# Side-chain swaps in a minibinder against an archaeal MBL fold metallo-hydrolase

The target is an archaeal MBL fold metallo-hydrolase.

Target sequence: MIEEIYKDVFKITGESNLYFLKEENLLIDTGYPTDELMIKQDLSKIIPLEEVKTVIFTHMHYDHVGNFHLFTNASFYASKDSVDSLEEDKYKAILLKPLADKFNIDVKDISSLSLPDYLEVIDTPGHSKGSICIYDKKRKILFSGDTLFFRDNIGRMDLPFSSPKEMSSSLNKLKDLDIEILCPGHDY

Starting binder: MTDEELLERLERRAEEARERGIDLRLALGVPEGEPITAAEARRAIERYPEYVEGYEELARQGFRVVVRLPEDIAEYRPSWVERAREEGRR

Structure prediction before any mutation:
Amino acid sequence: MIEEIYKDVFKITGESNLYFLKEENLLIDTGYPTDELMIKQDLSKIIPLEEVKTVIFTHMHYDHVGNFHLFTNASFYASKDSVDSLEEDKYKAILLKPLADKFNIDVKDISSLSLPDYLEVIDTPGHSKGSICIYDKKRKILFSGDTLFFRDNIGRMDLPFSSPKEMSSSLNKLKDLDIEILCPGHDY
Amino acid sequence: MTDEELLERLERRAEEARERGIDLRLALGVPEGEPITAAEARRAIERYPEYVEGYEELARQGFRVVVRLPEDIAEYRPSWVERAREEGRR
Repeated sequence: MIEEIYKDVFKITGESNLYFLKEENLLIDTGYPTDELMIKQDLSKIIPLEEVKTVIFTHMHYDHVGNFHLFTNASFYASKDSVDSLEEDKYKAILLKPLADKFNIDVKDISSLSLPDYLEVIDTPGHSKGSICIYDKKRKILFSGDTLFFRDNIGRMDLPFSSPKEMSSSLNKLKDLDIEILCPGHDY
Repeated sequence: MTDEELLERLERRAEEARERGIDLRLALGVPEGEPITAAEARRAIERYPEYVEGYEELARQGFRVVVRLPEDIAEYRPSWVERAREEGRR
């Protein structure tokens, strides 16, 4: 299901959520593998998939990188810690062997991506060591991945490459943000 | 400490962790039904205090940890288990 949650900002709800910022031509996450048909159909209403230029992964788990293959002309970015986790052990980074076997794209360090000044990357290790949030201070939207969900629910920290000791510090980075819309990786 | 004593201690820790909503076997990356190596057991026992500190701090702040597993997570890993076993032999 696709929904315009703010002017030119779209949420695609599935087993995981993904978000498209049309003005920036920026996709945040690629969703759960078996949501492929729904994602393809819904996102194609907004942009031809081959015209998506930039994909940011909030973290490397399979339910958020599951449809990377749809975006054949995009550049892919994640935090340095996420890139390092892929290099160390892509099976532990992604958690799903069939997907990890096929995961052959170059994922660049997000520090090399030129973003508008109003989009801030916030490192939020906890759920995974490389987890990030994207804060849009212009629209007051937090794209929180699996770090923060609705009603103070938070992502589990007992997975490979999780960092449970860092989650509290990570959540403290978010507490003073001016957030009007929360865009989590799942509607928990 | 013998390997048997080490594994008994790990099983107590895993049960204590489960009562707190922590899946210690999953955090180690050990698939359901596979034995834990002595090296994995030592690593878990050394890391367990970090898990408790993190979860207790978050509970004090009023956060609730979502423990729902994605249905596909049980399938994620036959081949990486062999790497963990090789590391455990050291």

All structures and binding changes here are computed predictions, not measurements.

## Step 1: V to T at position 66

Binder loop residue V66 rests against target F149, N153 and Y188 and pairs backbones with I154. Does threonine weaken or strengthen the grip?

Prediction: Weakens it. No reliable pose emerges, perhaps because a hydroxyl suits this largely aromatic patch less than a methyl does. The starting design remains the reference, on which swaps are made and judged.

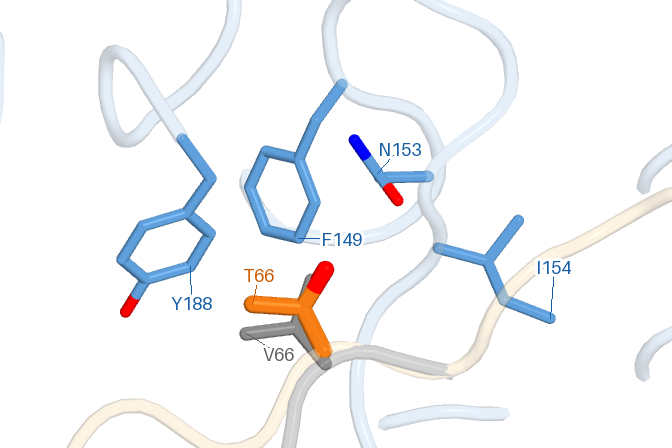
V to T at position 66, old side chain gray and new orange, with target F149, N153, I154 and Y188 in blue. Here and below, any dashes link polar atoms that lie close in one sampled model; a bond that most other predictions lack is treated as absent in the text.

## Step 2: G to A at position 54, R to F at 77, P to G at 78

Binder G54, in helix 3, grazes target P164. Binder R77 (helix 4) and P78 (loop) make no lasting contact. Gain, loss or wash?

Prediction: A large gain, and this becomes the reference. Binder A54 now meets target P164, while binder F77 and Y76 reach target L95 and K97 respectively. Added nonpolar contact probably helps, though no swap can be credited alone.

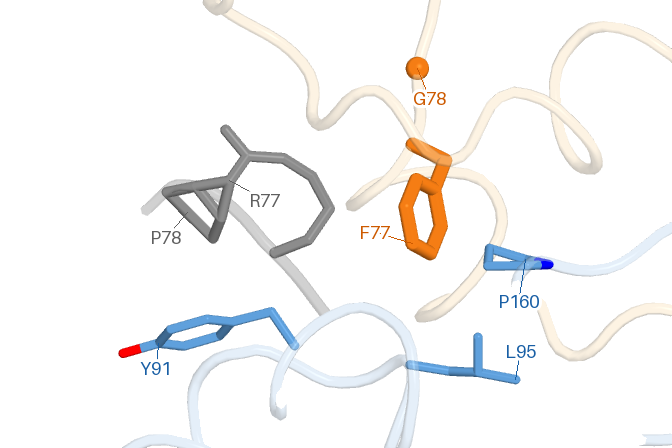
R to F at position 77 and P to G at 78, with target Y91, L95 and P160, the old binder overlaid on the new pose.

## Step 3: L to F at position 26, F to L at 63, V to P at 65

Binder L26, in helix 2, touches target L159. In the binder's loop, F63 covers target D152, I154 and L171, and V65 covers target I154, R156 and M157. Is binding lower or higher afterward?

Prediction: Much lower, so the reference stays. Target L159 keeps its contact, but position 63 loses L171 and position 65 loses R156 and M157. Thinner loop packing is a plausible cause.

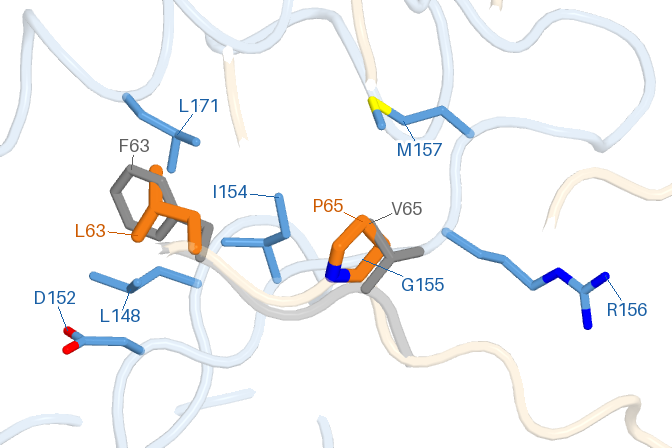
F to L at position 63 and V to P at 65, with target I154, R156, M157 and L171.

## Step 4: A to R at position 27, G to I at 29, Y to N at 55

Binder A27 pairs backbones with target D158, and binder G29 skims target K92 and P160. Binder Y55, in helix 3, lies against target M157 and hydrogen-bonds to its backbone. What is the verdict?

Prediction: Strongly unfavorable, and the reference holds. The binder cannot be placed reliably. Asparagine may fall short of target M157, or the larger residues may crowd the interface.

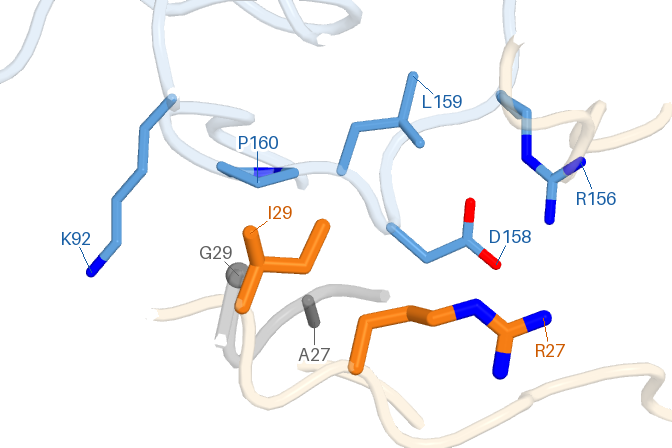
A to R at position 27 and G to I at 29, overlaid on the earlier pose, with target K92, D158 and P160.

## Step 5: L to F at position 26, R to N at 68, Y to V at 76

Binder L26 and Y76 touch target L159 and K97 respectively. Binder R68 leans on target Y188 and makes a backbone hydrogen bond to R156. Does this variant weaken or strengthen the association?

Prediction: Weakens it greatly, so it is dropped. Binder F26 retains target L159, and binder V76 shifts to target Y62. Binder N68 only brushes target R156, and its lost interactions may contribute.

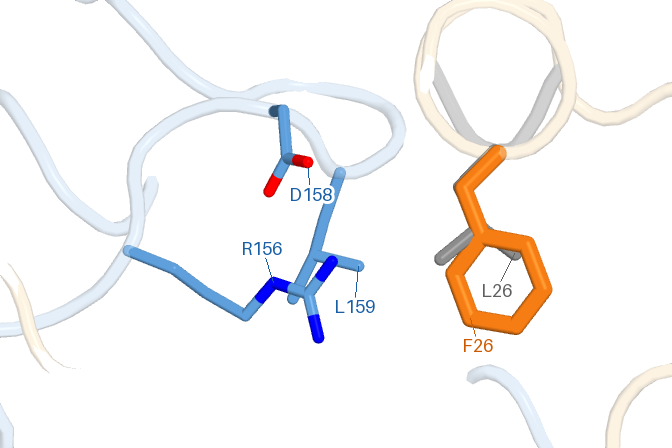
L to F at position 26, with target R156, D158 and L159.

## Step 6: V to A at position 65, V to H at 67, R to L at 90

Binder V65 nestles among target I154, R156 and M157, and binder V67 makes a backbone hydrogen bond to that arginine. The binder's terminal R90 has no stable contact. Which way, if any, does binding move?

Prediction: Sharply downward, leaving the reference unchanged. Binder A65 makes only glancing contact. Binder H67 touches target R156, but positions 67 and 68 lose their backbone bonds to it. These losses seemingly outweigh new packing of binder P70 and D72 against target Y32.

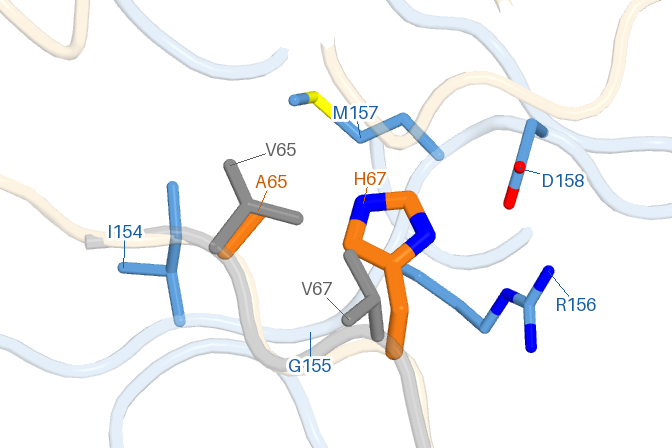
V to A at position 65 and V to H at 67, with target I154, R156 and M157.

## Step 7: A to K at position 27, A to L at 54, G to R at 62

Binder A27 and A54 sit against target D158 and P164 respectively, while binder G62 grazes target D152. Do these swaps loosen or tighten the grip?

Prediction: They loosen it greatly and are discarded. No dependable pose is found. All three add bulk, so crowding is possible, even with positive charges introduced near target aspartates.

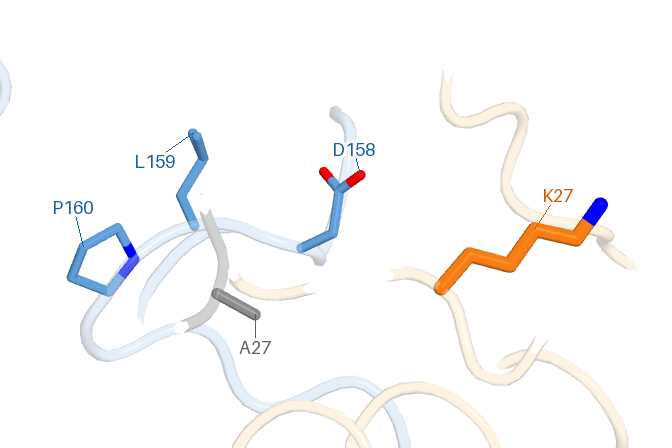
A to K at position 27, overlaid on the earlier pose, with target D158, L159 and P160.

## Step 8: I to V at position 22, L to A at 26, D to S at 72

In the reference, binder I22 skims target D158, while binder L26 and D72 touch target L159 and L96 respectively. Gain, loss or wash?

Prediction: A large loss, so the reference stands. Binder V22 behaves as before, A26 keeps only faint contacts, and S72 disengages. Shorter side chains probably sacrifice more than binder E50 gains by reaching target P164.

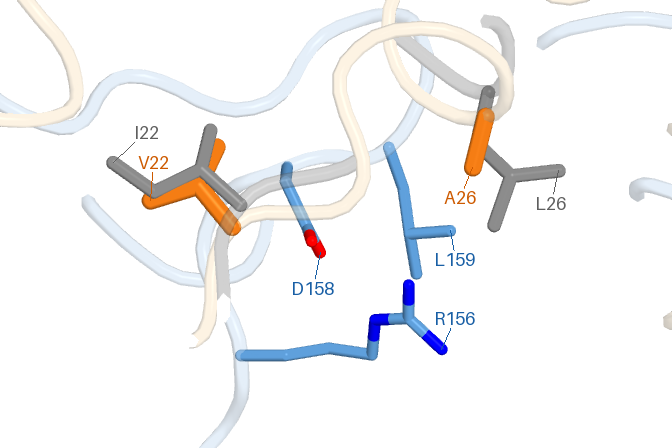
L to A at position 26 and I to V at 22, with target R156, D158 and L159.

## Step 9: V to I at position 65, Y to Q at 76, F to M at 77

Binder V65 contacts target I154, R156 and M157. In binder helix 4, Y76 and F77 meet target K97 and L95 respectively. Is binding lower or higher afterward?

Prediction: Lower, and the swaps are not kept. Binder I65 preserves valine's contacts, and Q76 hydrogen-bonds to the target backbone at L95 and K97. Binder L28 and V66 gain backbone bonds to target K92 and R156 respectively. However, binder M77 only brushes target L95 and P160, so lost aromatic packing may outweigh the added bonds.

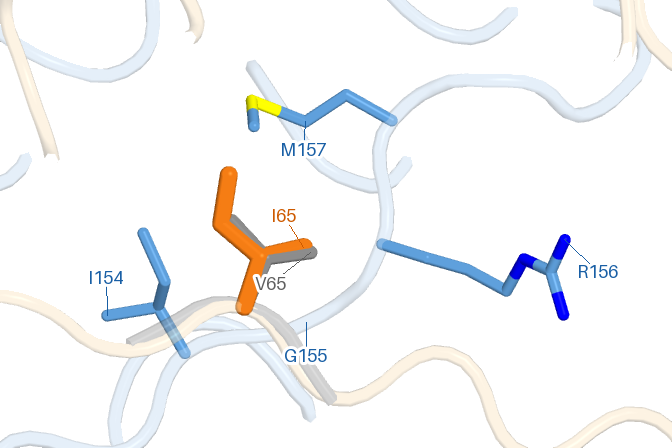
V to I at position 65, with target I154, R156 and M157.

## Step 10: G to A at position 62

Binder G62, in the loop after helix 3, lightly touches target D152. What is the verdict on adding a methyl group?

Prediction: Strongly unfavorable, with no trustworthy pose, so the reference stays. So faint a contact hardly explains this. Glycine may permit a backbone turn that other residues resist, which would also fit the arginine variant in step 7.

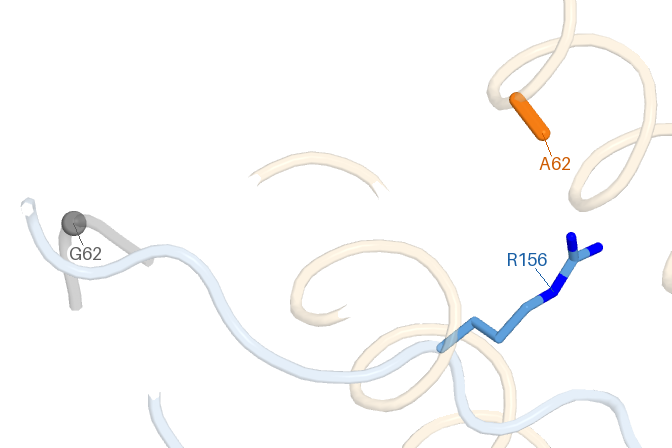
G to A at position 62, overlaid on the earlier pose, with target R156.

## Step 11: V to I at position 67

Binder loop residue V67 makes a backbone hydrogen bond to target R156. Does isoleucine weaken or strengthen the association?

Prediction: Strengthens it, giving a new reference. The bond persists and binder Y76 loses target K97, so the contacts do not explain the gain. Isoleucine, beta-branched like valine but unlike the earlier histidine, may keep the backbone extended while filling more space.

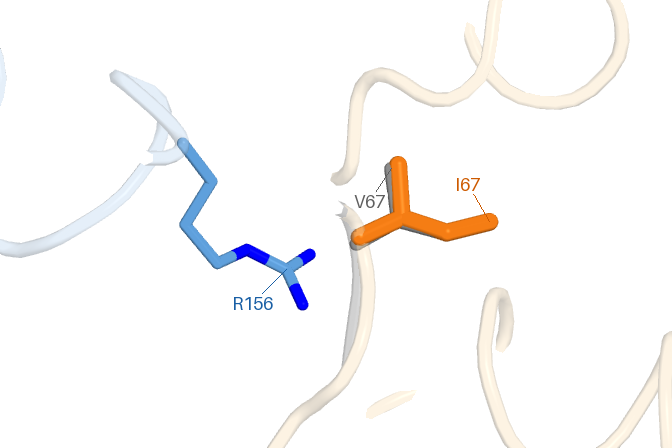
V to I at position 67, with target R156.

## Step 12: D to A at position 23, L to S at 28, R to Y at 68

Binder D23 and L28 make backbone hydrogen bonds to target D158 and K92 respectively, and binder R68 rests on target Y188. In what direction, if any, does binding move?

Prediction: Steeply downward, and the reference holds. With the pose uncertain, the cause is unclear. Side-chain swaps might disturb even backbone bonds by changing the local fold.

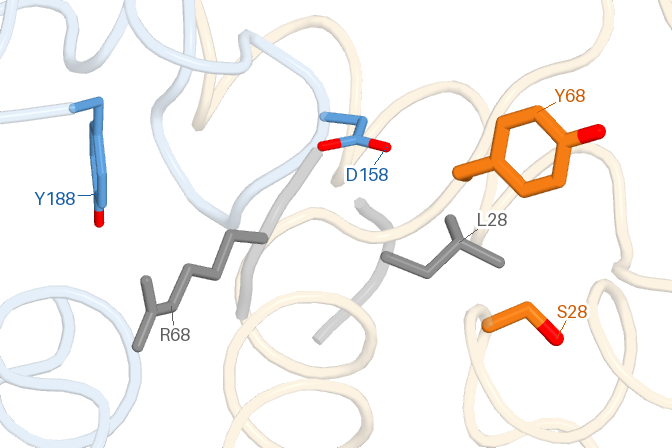
R to Y at position 68 and L to S at 28, overlaid on the earlier pose, with target D158 and Y188.

## Step 13: F to L at position 63, V to W at 65, F to V at 77

Binder F63 and V65 together cover target D152, I154, R156, M157 and L171. Binder F77 only grazes target L95 in this reference. Does the grip weaken or strengthen?

Prediction: It weakens greatly, so the variant is dropped. No convincing pose appears. Tryptophan may be too large for valine's site, though its effect is not isolated.

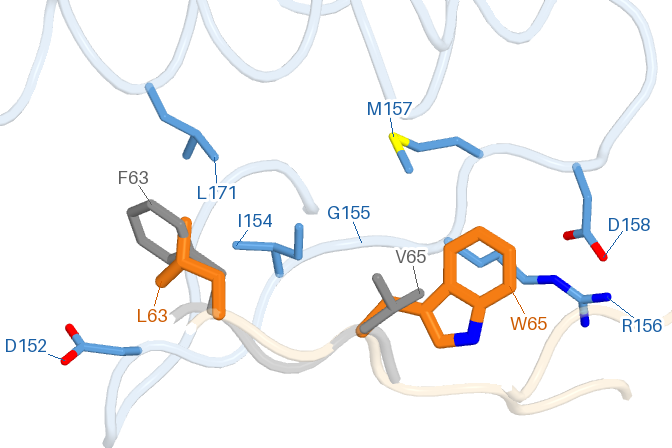
V to W at position 65 and F to L at 63, with target I154, R156, M157 and L171.

## Step 14: E to W at position 50, R to Q at 64, L to W at 69

Binder E50 and L69 touch target K165 and R156 respectively, while binder R64 pairs backbones with target D152 and I154. Gain, loss or wash?

Prediction: A large loss, leaving the reference in place. The binder's placement is unresolved. Two bulky tryptophans may fit poorly, and favorable charge pairing may be lost.

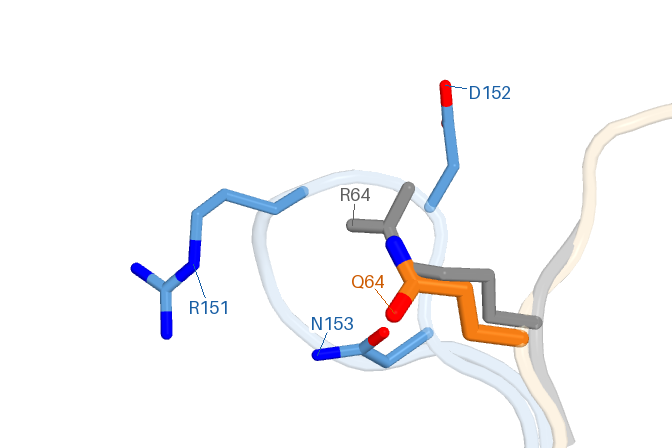
R to Q at position 64, with target R151, D152 and N153.

## Step 15: Y to F at position 51, Y to L at 55, F to L at 63

Binder Y51 contacts target D158 and P164, binder Y55 hydrogen-bonds to target M157, and binder F63 covers target D152, I154 and L171. Is binding lower or higher afterward?

Prediction: Much lower, without a reliable pose, so the reference stays. Leucine cannot make the side-chain hydrogen bond of binder Y55, which may matter alongside the loss of two aromatic rings.

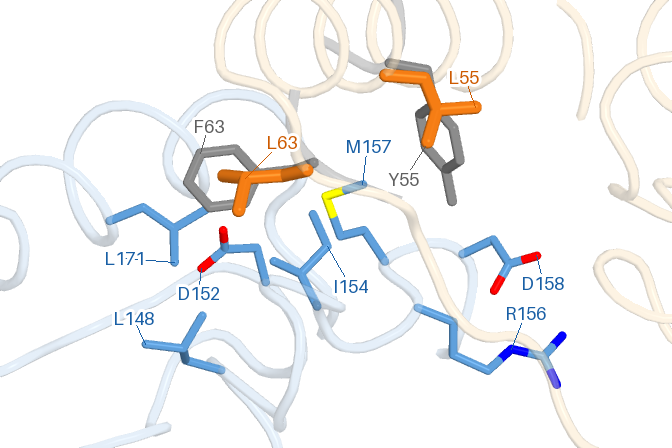
F to L at position 63 and Y to L at 55, with target D152, I154, M157 and L171.

## What this target wants from a binder

The best design comes from step 11 and is predicted to bind far better than the start. It carries G to A at position 54, V to I at 67, R to F at 77 and P to G at 78.

Final binder: MTDEELLERLERRAEEARERGIDLRLALGVPEGEPITAAEARRAIERYPEYVEAYEELARQGFRVVIRLPEDIAEYFGSWVERAREEGRR

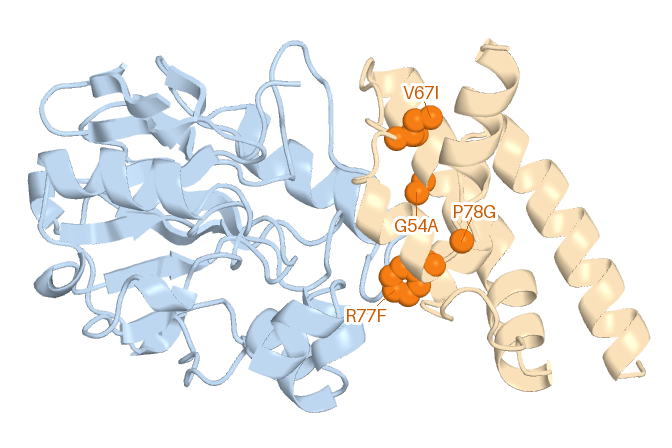
The final complex, target pale blue and binder pale orange, with changed side chains as orange spheres.

The predictions favor a binder loop, positions 63 to 69, running along target D152 to M157 with backbone bonds and nonpolar packing. Single swaps support glycine at 62, valine over threonine at 66, and isoleucine over valine at 67.

Combined swaps suggest, less firmly, keeping binder alanines at 27 and 54, leucine at 26, valine at 65, arginine at 68, and aromatic rings at 55, 63, 76 and 77. The predictions disfavor variants that add much bulk at close contacts, trim packed side chains, or trade aromatic packing for extra hydrogen bonds.